Antibody edits against an HMA domain-containing protein

The target is an HMA domain-containing protein from Caldimicrobium: MEKIEIKVLGMTCEHCVKRVEKAILSTGKARNVKVDLTTGKVTFEKDESLSLEEIKNNIEMFGYKVEF

Starting antibody Fv (chains numbered sequentially; H: marks heavy, L: light, and target residues have no prefix): VH: QVQLLESGGKLVKPGGSLRLSCAASGFTFSDYAMIWIRQAPGKGLEWISYIFESATKPIYADSLMGRFTISRDNAKNSLYLQMNSLRTEDTAVYYCAREDDDDDSSDSLFSDHLHWGQGTLVTVSS VL: DIVMTQSPLSLPVTPGEPASISCRSSQSLLLSDGEYLLEWYLQKPGQSPQLLIYLASNRFSGVPDRFSGSGSGTDFTLKISRVEAEDAGVYYCMQSLVPPETFGGGTKVEIK

Computed backbone of the complex, before any changes:
């Protein structure tokens, strides 16, 4: 498992936090997702086979913006 | 109580335009994503459009081919659907829906089940 | 989009008898926490849909215990142990794993 930190812009409430958590967990290849709503930091562990581009696409589908 | 009330449905000729409204009450509207779903007479449920709390980059079903625009006004607790270039195939009851807060929160529940309005009928016919 | 397929399309049932409805998804509905993001709704005549089951097997508040959901992966089942007249309507499955939420084609339960 590879540890990852990304920044997600546009999260405004706890529903956004849950939605980002679900977007990462729905890949089936990530765990231990932590979202800091105040800073926009998101950390998680991922399988090496899961690309960061796939995670970015899943999160941005909801209208948020991912920065690496 | 959570309430969603759609309005604006009426008979429209093919090629016409129509704007639907959904008035929300009983919850903090600005905290929730909103959805339009339609049901043609005697047919199943079809999602059409999805808009997030911040109203950025809504999502549309491919079948709409750019003819519909979802929007929201959080100050007025209102959701809108602008429908252009209407076709007979667009005849349906149109529902607005809220993604429910799926947190009976002590659980690890991530379900985004829906709270539905009562619907408004759009008929597209010559 | 995830395609949801229901069977049967129509299900006539004698009151008091069981009913079983199948729903299949074009891909697994498994979230990595072990939950399956599959919901069942009932649409009674002239009404909007009402939630029955969430997360494949959890009854929503106020739903009678004669309704039960089961399944995993891509195959899910709704069962009604003893159908009552008030259970008539169209049943829909819906996936909530990946937006947009998509629905099965519906199963019309009719009381004979």
């Amino acid at each position: 498992m590879e540890k990852i930190e990304i920044k997600v812009l546009g999260m405004t409430c706890e529903h956004c936090v849950k939605r980002v958590e679900k977007a990462i967990l729905s890949t089936g290849k990530a765990r231990n997702v932590k979202v800091d709503l105040t800073t926009g930091k998101v950390t998680f562990e991922k399988d090496e086979s899961l690309s960061l581009e796939e995670i970015k696409n899943n999160i941005e589908m909801f209208g948020y913006k991912v920065e690496f | 109580q959570v309430q969603l009330l759609e309005s604006g449905g009426k008979l429209v000729k093919p090629g016409g335009s129509l704007r639907l409204s959904c008035a929300a009450s009983g919850f903090t509207f600005s905290d929730y994503a909103m959805i339009w779903i339609r049901q043609a007479p005697g047919k199943g449920l079809e999602w059409i459009s999805y808009i997030f709390e911040s109203a950025t980059k809504p999502i549309y079903a491919d079948s709409l081919m750019g003819r519909f625009t979802i929007s929201r006004d959080n100050a007025k607790n209102s959701l809108y659907l602008q429908m252009n270039s209407l076709r007979t195939e667009d005849t349906a009851v149109y529902y607005c829906a809220r993604e429910d807060d799926d947190d009976d929160s002590s659980d690890s529940l991530f379900s985004d089940h829906l709270h539905w309005g009562q619907g408004t009928l759009v008929t597209v016919s010559s | 989009d995830i395609v949801m397929t229901q069977s049967p399309l129509s299900l006539p049932v004698t009151p008091g008898e069981p009913a079983s409805i199948s729903c299949r998804s074009s891909q697994s509905l498994l979230l990595s926490d072990g939950e399956y993001l599959l919901e069942w709704y009932l649409q009674k005549p002239g009404q909007s849909p009402q939630l029955l089951i969430y997360l494949a097997s959890n009854r929503f508040s106020g739903v009678p215990d004669r309704f039960s959901g089961s399944g995993s992966g891509t195959d899910f089942t709704l069962k009604i142990s003893r159908v009552e007249a008030e259970d008539a309507g169209v049943y829909y499955c819906m996936q909530s794993l990946v937006p947009p939420e998509t629905f099965g084609g519906g199963t019309k339960v009719e009381i004979k």

All structures and binding effects here are predicted by computer, not measured at the bench.

What does H:T56A/H:D101E/H:F110Y do in CDR-H2 and CDR-H3?

Result: The mutant is predicted to be neutral, so the starting design remains the parent. H:Tyr110 adds hydrogen bonds with Glu21 and Lys22, while H:Ala56 loses threonine's bond to the Gly63 backbone. H:Glu101 rests against His15, as aspartate does. Gains and losses may cancel.

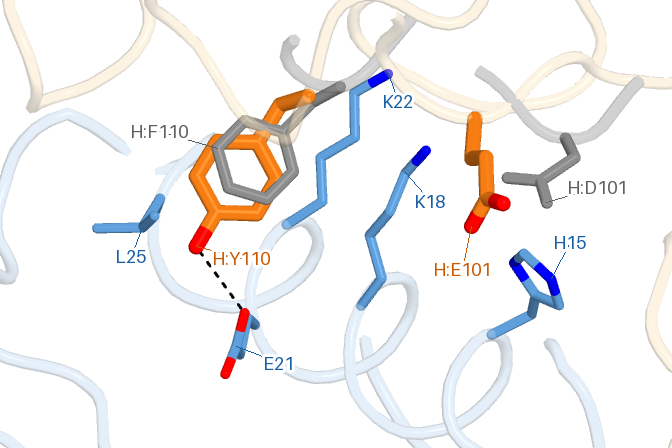
H:F110Y and H:D101E with His15, Lys18, Glu21, Lys22 and Leu25 (old side chains gray, new orange, target blue). Throughout, dashed lines are the polar contacts of just the one model drawn; the text counts only contacts that most of the models share.

How does H:D112G/L:L37K/L:P99V fare in CDR-H3, CDR-L1 and CDR-L3?

Result: It is predicted to be deleterious. No reliable pose emerges, but in the parent H:Asp112 forms a salt bridge with Lys22, L:Leu37 touches that lysine, and L:Pro99 meets Met61 and Phe62. Removing an acid and adding a positive charge near Lys22 is plausibly unfavorable.

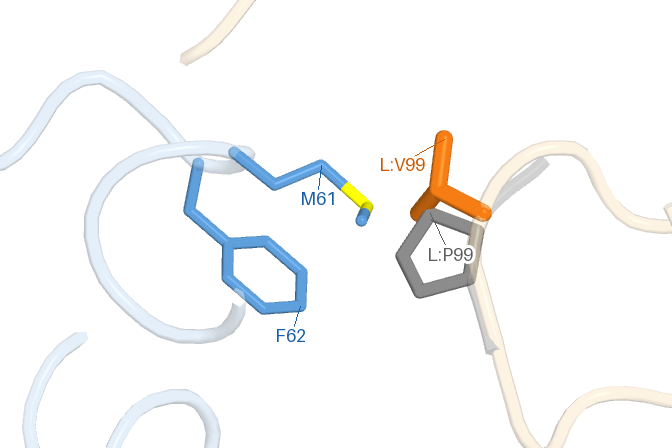
L:P99V laid onto the parent's pose, beside Met61 and Phe62.

What about H:D101L alone, in CDR-H3?

Result: This mutant is predicted to bind more tightly and becomes the parent. Where aspartate touches His15, leucine lies against Lys18 and Arg19. Their charged tips sit on long hydrocarbon stems, which probably suit a nonpolar neighbor, enough to outweigh contacts lost elsewhere with Leu25 and Ser26.

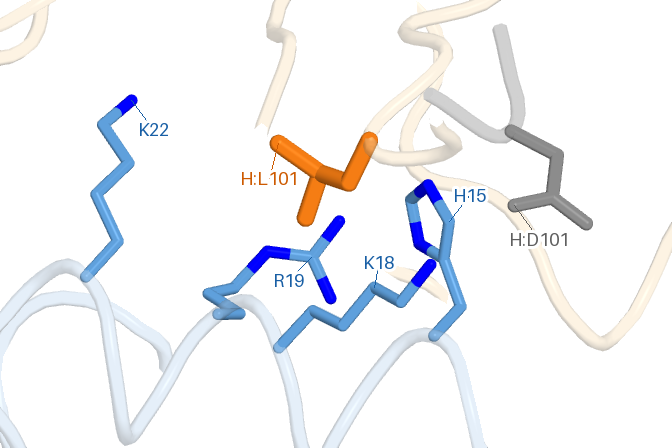
H:D101L with His15, Lys18, Arg19 and Lys22, the old binder laid onto the new pose.

What follows from H:F52M/H:T56D/H:L101F in CDR-H2 and CDR-H3?

Result: The predicted effect is neutral, and the parent stays. In a shifted pose, H:Met52 keeps Phe62 but trades Arg19 for Tyr64, while H:Asp56 has no lasting contact. H:Phe101 retains Lys18 and Arg19 and adds His15, suggesting that another hydrophobic residue can serve here.

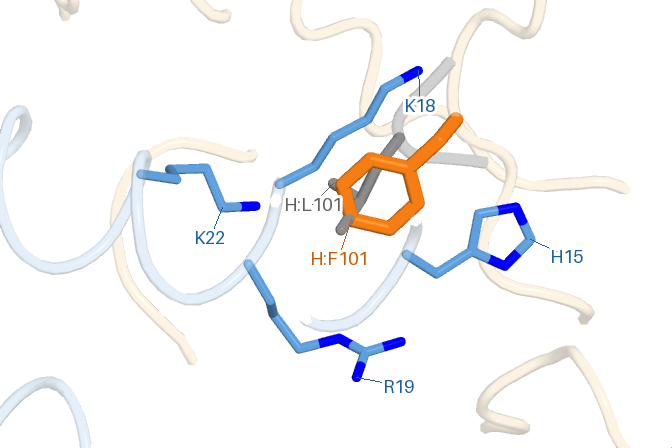
H:L101F beside His15, Lys18, Arg19 and Lys22.

How does H:Y32F/H:E99Q/L:L37E compare, in CDR-H1, CDR-H3 and CDR-L1?

Result: It gives a predicted loss. The pose moves and L:Glu37 forms salt bridges with Lys18 and Lys22, but H:Gln99 gives up the bridge to Arg19 and H:Phe32 leaves His15. The new charge pairs apparently cannot replace what is lost.

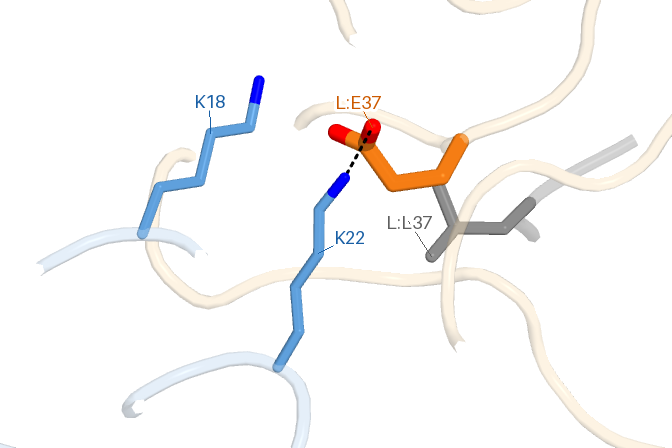
L:L37E beside Lys18 and Lys22.

What happens with H:F52Y/H:E53P/H:F110Y in CDR-H2 and CDR-H3?

Result: The mutant is predicted to bind far more weakly. It cannot be placed with confidence. Proline removes the acid that pairs with Arg19 and may distort the loop, while the tyrosines add hydroxyls to rings that meet Arg19 and Phe62 (H:Phe52) or Lys18 and Lys22 (H:Phe110) in the parent.

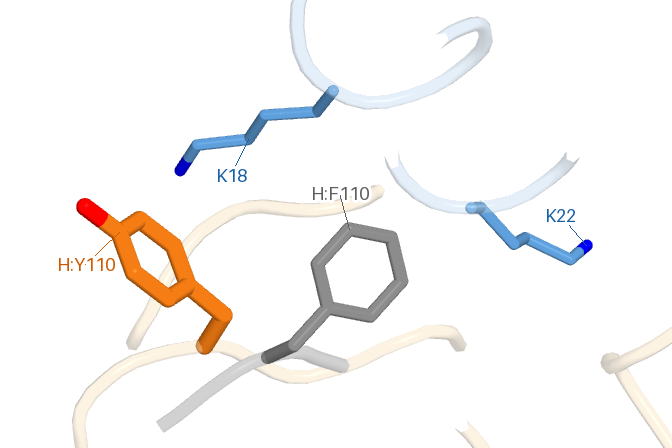
H:F110Y laid onto the parent's pose, beside Lys18 and Lys22.

What does H:Y32N/H:K57M/L:L97H do in CDR-H1, CDR-H2 and CDR-L3?

Result: It is far inferior by the score. H:Asn32 only grazes His15, where tyrosine packs against it. H:Met57 gains Gly63, and L:His97 adds a hydrogen bond to the Ser26 backbone. Losing the aromatic ring may matter, but the contacts do not explain so large a drop.

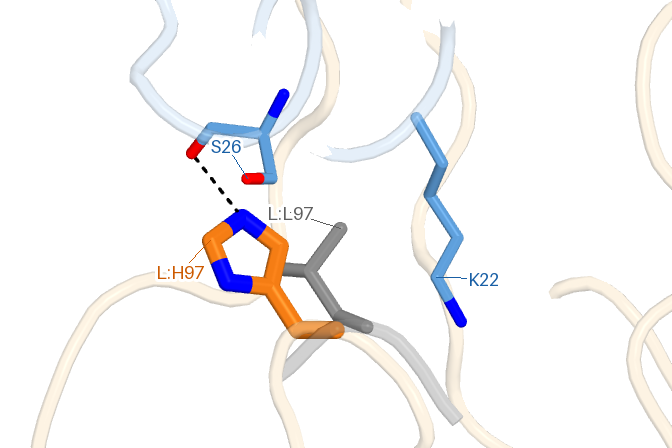
L:L97H beside Lys22 and Ser26.

How does H:D31S/H:T56D/H:F110L fare, with an edit in each heavy-chain CDR?

Result: It is predicted to be beneficial and becomes the parent. H:Ser31 keeps Cys13 and gains a backbone hydrogen bond to His15. H:Leu110 adds Glu21 to phenylalanine's contacts with Lys18 and Lys22, perhaps fitting the helix better. H:Asp56 stays unengaged. No single edit can take the credit.

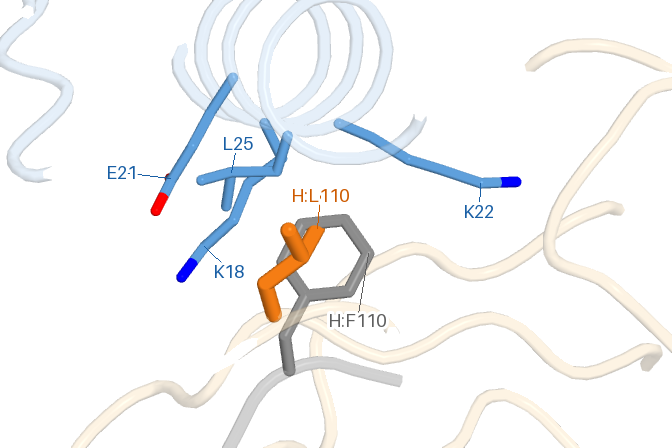
H:F110L beside Lys18, Glu21, Lys22 and Leu25.

What about H:Y50N/H:L109D/L:L37Q in CDR-H2, CDR-H3 and CDR-L1?

Result: This is a predicted gain, carried forward as the parent. L:Gln37 still lies against Lys22, and its amide adds a hydrogen bond. H:Asn50 drops tyrosine's bond to Arg19, and H:Asp109 makes no stable contact. Elsewhere H:Leu101 loses contact with His15, while H:Lys57 now bonds to the Glu60 backbone and meets Met61 and Gly63.

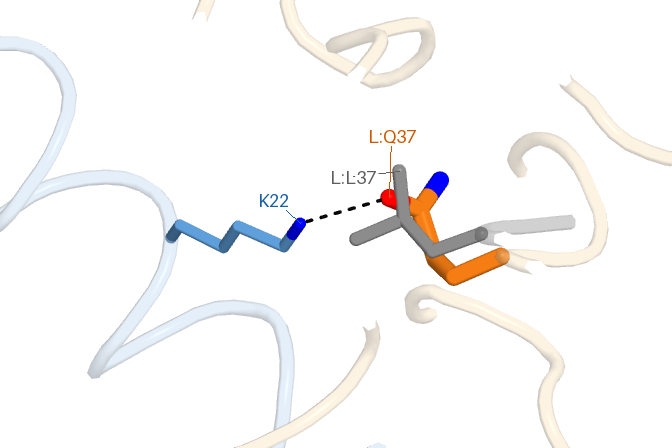
L:L37Q beside Lys22.

What does H:S31R do by itself in CDR-H1?

Result: It is predicted to be strongly deleterious. Arginine merely brushes Cys13 and His15, the backbone bond to His15 disappears, and H:Lys57 leaves Met61. A long, positive side chain probably fits poorly at the start of this basic helix.

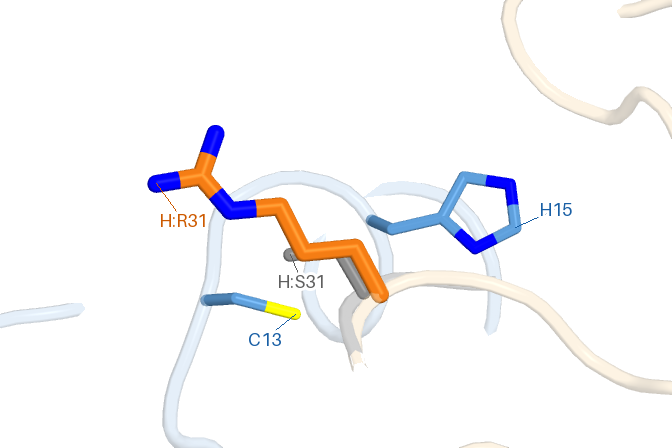
H:S31R beside Cys13 and His15.

How does H:N50Y/H:D103Y/H:H113S compare, in CDR-H2 and CDR-H3?

Result: The predicted loss is large. H:Tyr50 regains its bond to Arg19, but H:Lys57 lets go of Glu60 and Met61. Neither H:Tyr103 nor H:Ser113 engages the target, and their predecessors make little or no contact.

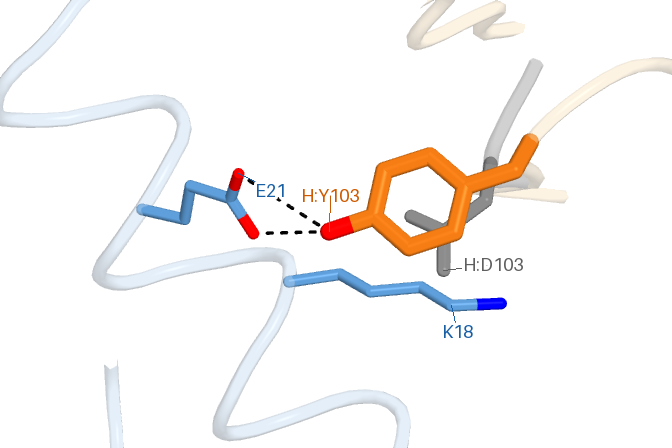
H:D103Y with Lys18 and Glu21.

What follows from H:A33L/H:S54D/H:K57Q in CDR-H1 and CDR-H2?

Result: Binding is predicted to be much weaker. With no dependable pose, the clues come from the parent, where H:Ser54 and H:Lys57 bond to the backbones of Phe62 and Glu60. Those bonds may be disrupted, and leucine may crowd Arg19, which H:Ala33 only skims.

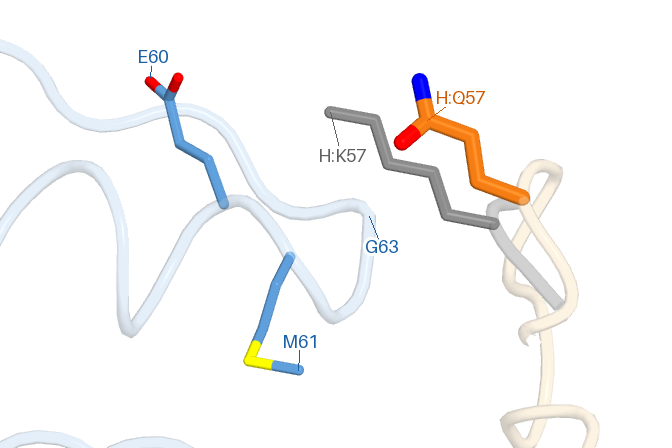
H:K57Q laid onto the parent's pose, beside Glu60, Met61 and Gly63.

What happens with H:K57M/L:L31G/L:S96G in CDR-H2, CDR-L1 and CDR-L3?

Result: The mutant is far inferior by the score, and its placement is uncertain. Methionine lacks lysine's amino group for bonding to Glu60. The glycines remove L:Leu31's packing against Leu25 and Ser26 and may loosen the backbone through which L:Ser96 bonds to Lys22.

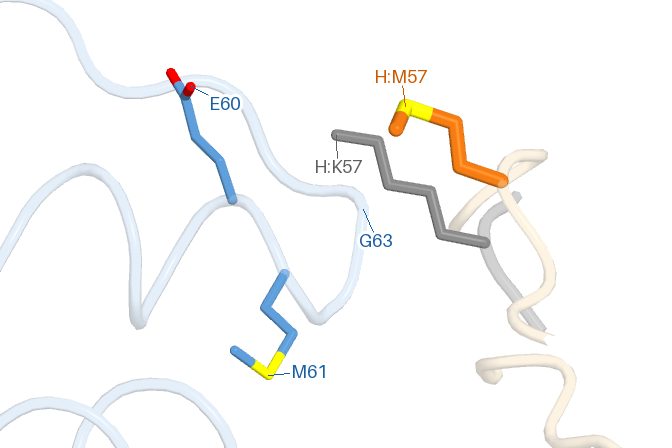
H:K57M with Glu60, Met61 and Gly63.

What does H:N50Y do alone in CDR-H2?

Result: It brings a large predicted loss. Tyrosine again bonds to Arg19 and neighbors gain contacts, yet H:Lys57 again loses Glu60. This isolates a preference for asparagine, although it has no steady contact itself. The bulkier ring may keep the loop from settling against the target.

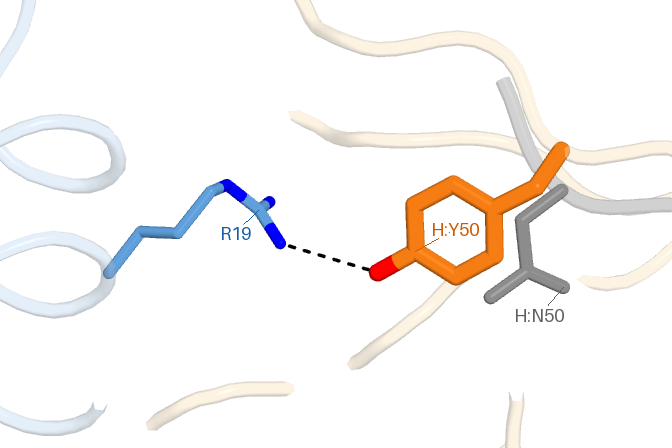
H:N50Y beside Arg19.

How does H:L101D fare in CDR-H3 of this parent?

Result: The mutant is predicted to bind far more weakly. Aspartate loses leucine's packing against Lys18 and Arg19 and forms no lasting salt bridge in exchange. Covering their stems appears to matter more here than matching their charge.

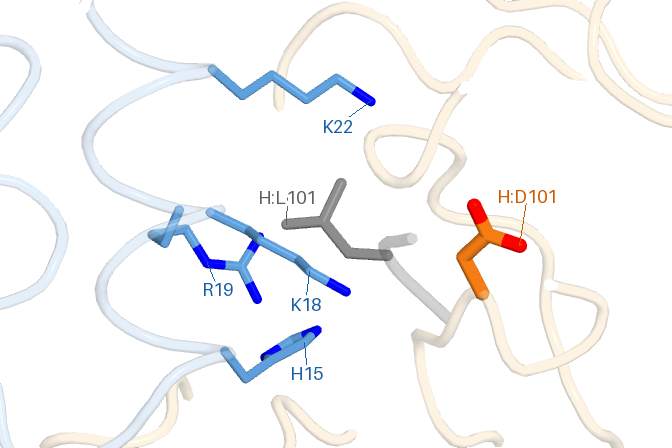
H:L101D with His15, Lys18, Arg19 and Lys22.

What about H:S31D/H:F52M/H:L110F, across the heavy-chain CDRs?

Result: It is predicted to be highly deleterious. H:Asp31 keeps the backbone bond to His15, H:Phe110 touches the same residues as leucine, and H:Met52 adds Arg19 to Phe62. H:Ser54 loses its bond to Phe62, but otherwise the contacts explain little.

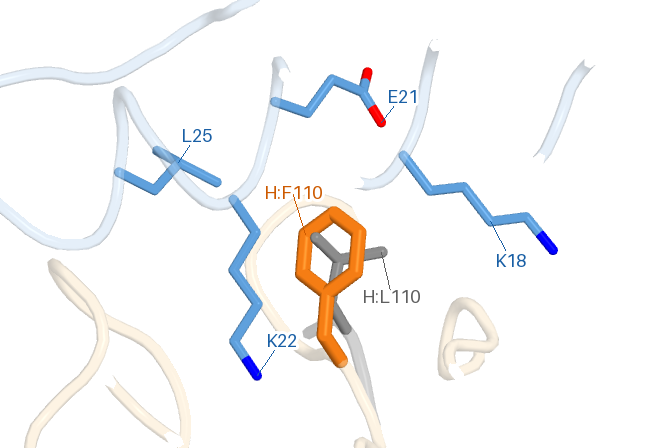
H:L110F beside Lys18, Glu21, Lys22 and Leu25.

The best design carries H:D31S/H:Y50N/H:T56D/H:D101L/H:L109D/H:F110L/L:L37Q. It is far superior to the start by the score, and its interface is predicted with moderate confidence.

Its sequence: VH: QVQLLESGGKLVKPGGSLRLSCAASGFTFSSYAMIWIRQAPGKGLEWISNIFESADKPIYADSLMGRFTISRDNAKNSLYLQMNSLRTEDTAVYYCAREDLDDDSSDSDLSDHLHWGQGTLVTVSS VL: DIVMTQSPLSLPVTPGEPASISCRSSQSLLLSDGEYQLEWYLQKPGQSPQLLIYLASNRFSGVPDRFSGSGSGTDFTLKISRVEAEDAGVYYCMQSLVPPETFGGGTKVEIK

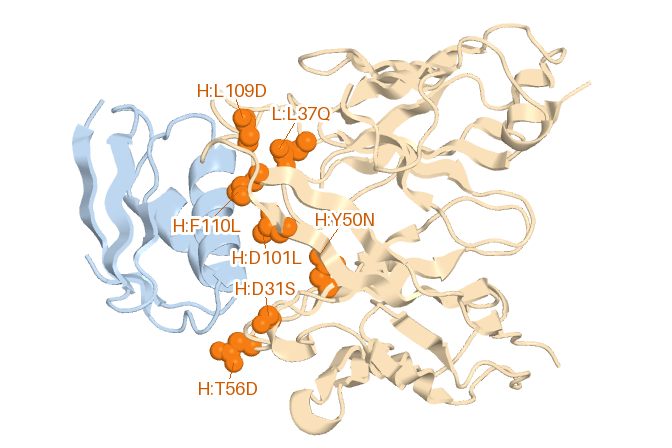
The final complex, with the target pale blue, the binder pale orange and side chains changed from the start as orange spheres.

The predictions favor a binder that meets the target's basic helix with both charge and nonpolar surface. H:Glu53 and H:Glu99 pair with Arg19, H:Asp102 with Lys18, and H:Asp112 with Lys22, while H:Leu101 and H:Leu110 pack along those side chains. H:Ser31 and aromatic H:Tyr32 hold His15, L:Gln37 and L:Ser96 bond to Lys22, and L:Leu31 and L:Leu97 cover the Leu25 and Ser26 patch. Nearby, H:Phe52 and L:Pro99 give Phe62 hydrophobic partners, and H:Ser54 and H:Lys57 supply hydrogen bonds to the target backbone.

Single edits give the firmest predicted preferences: hydrophobic H:Leu101 over aspartate, compact H:Asn50 over tyrosine, and small H:Ser31 over arginine. Combined edits argue more tentatively against removing the acids facing Arg19 and Lys22, replacing H:Tyr32 or H:Lys57, or introducing proline or glycine at contact positions.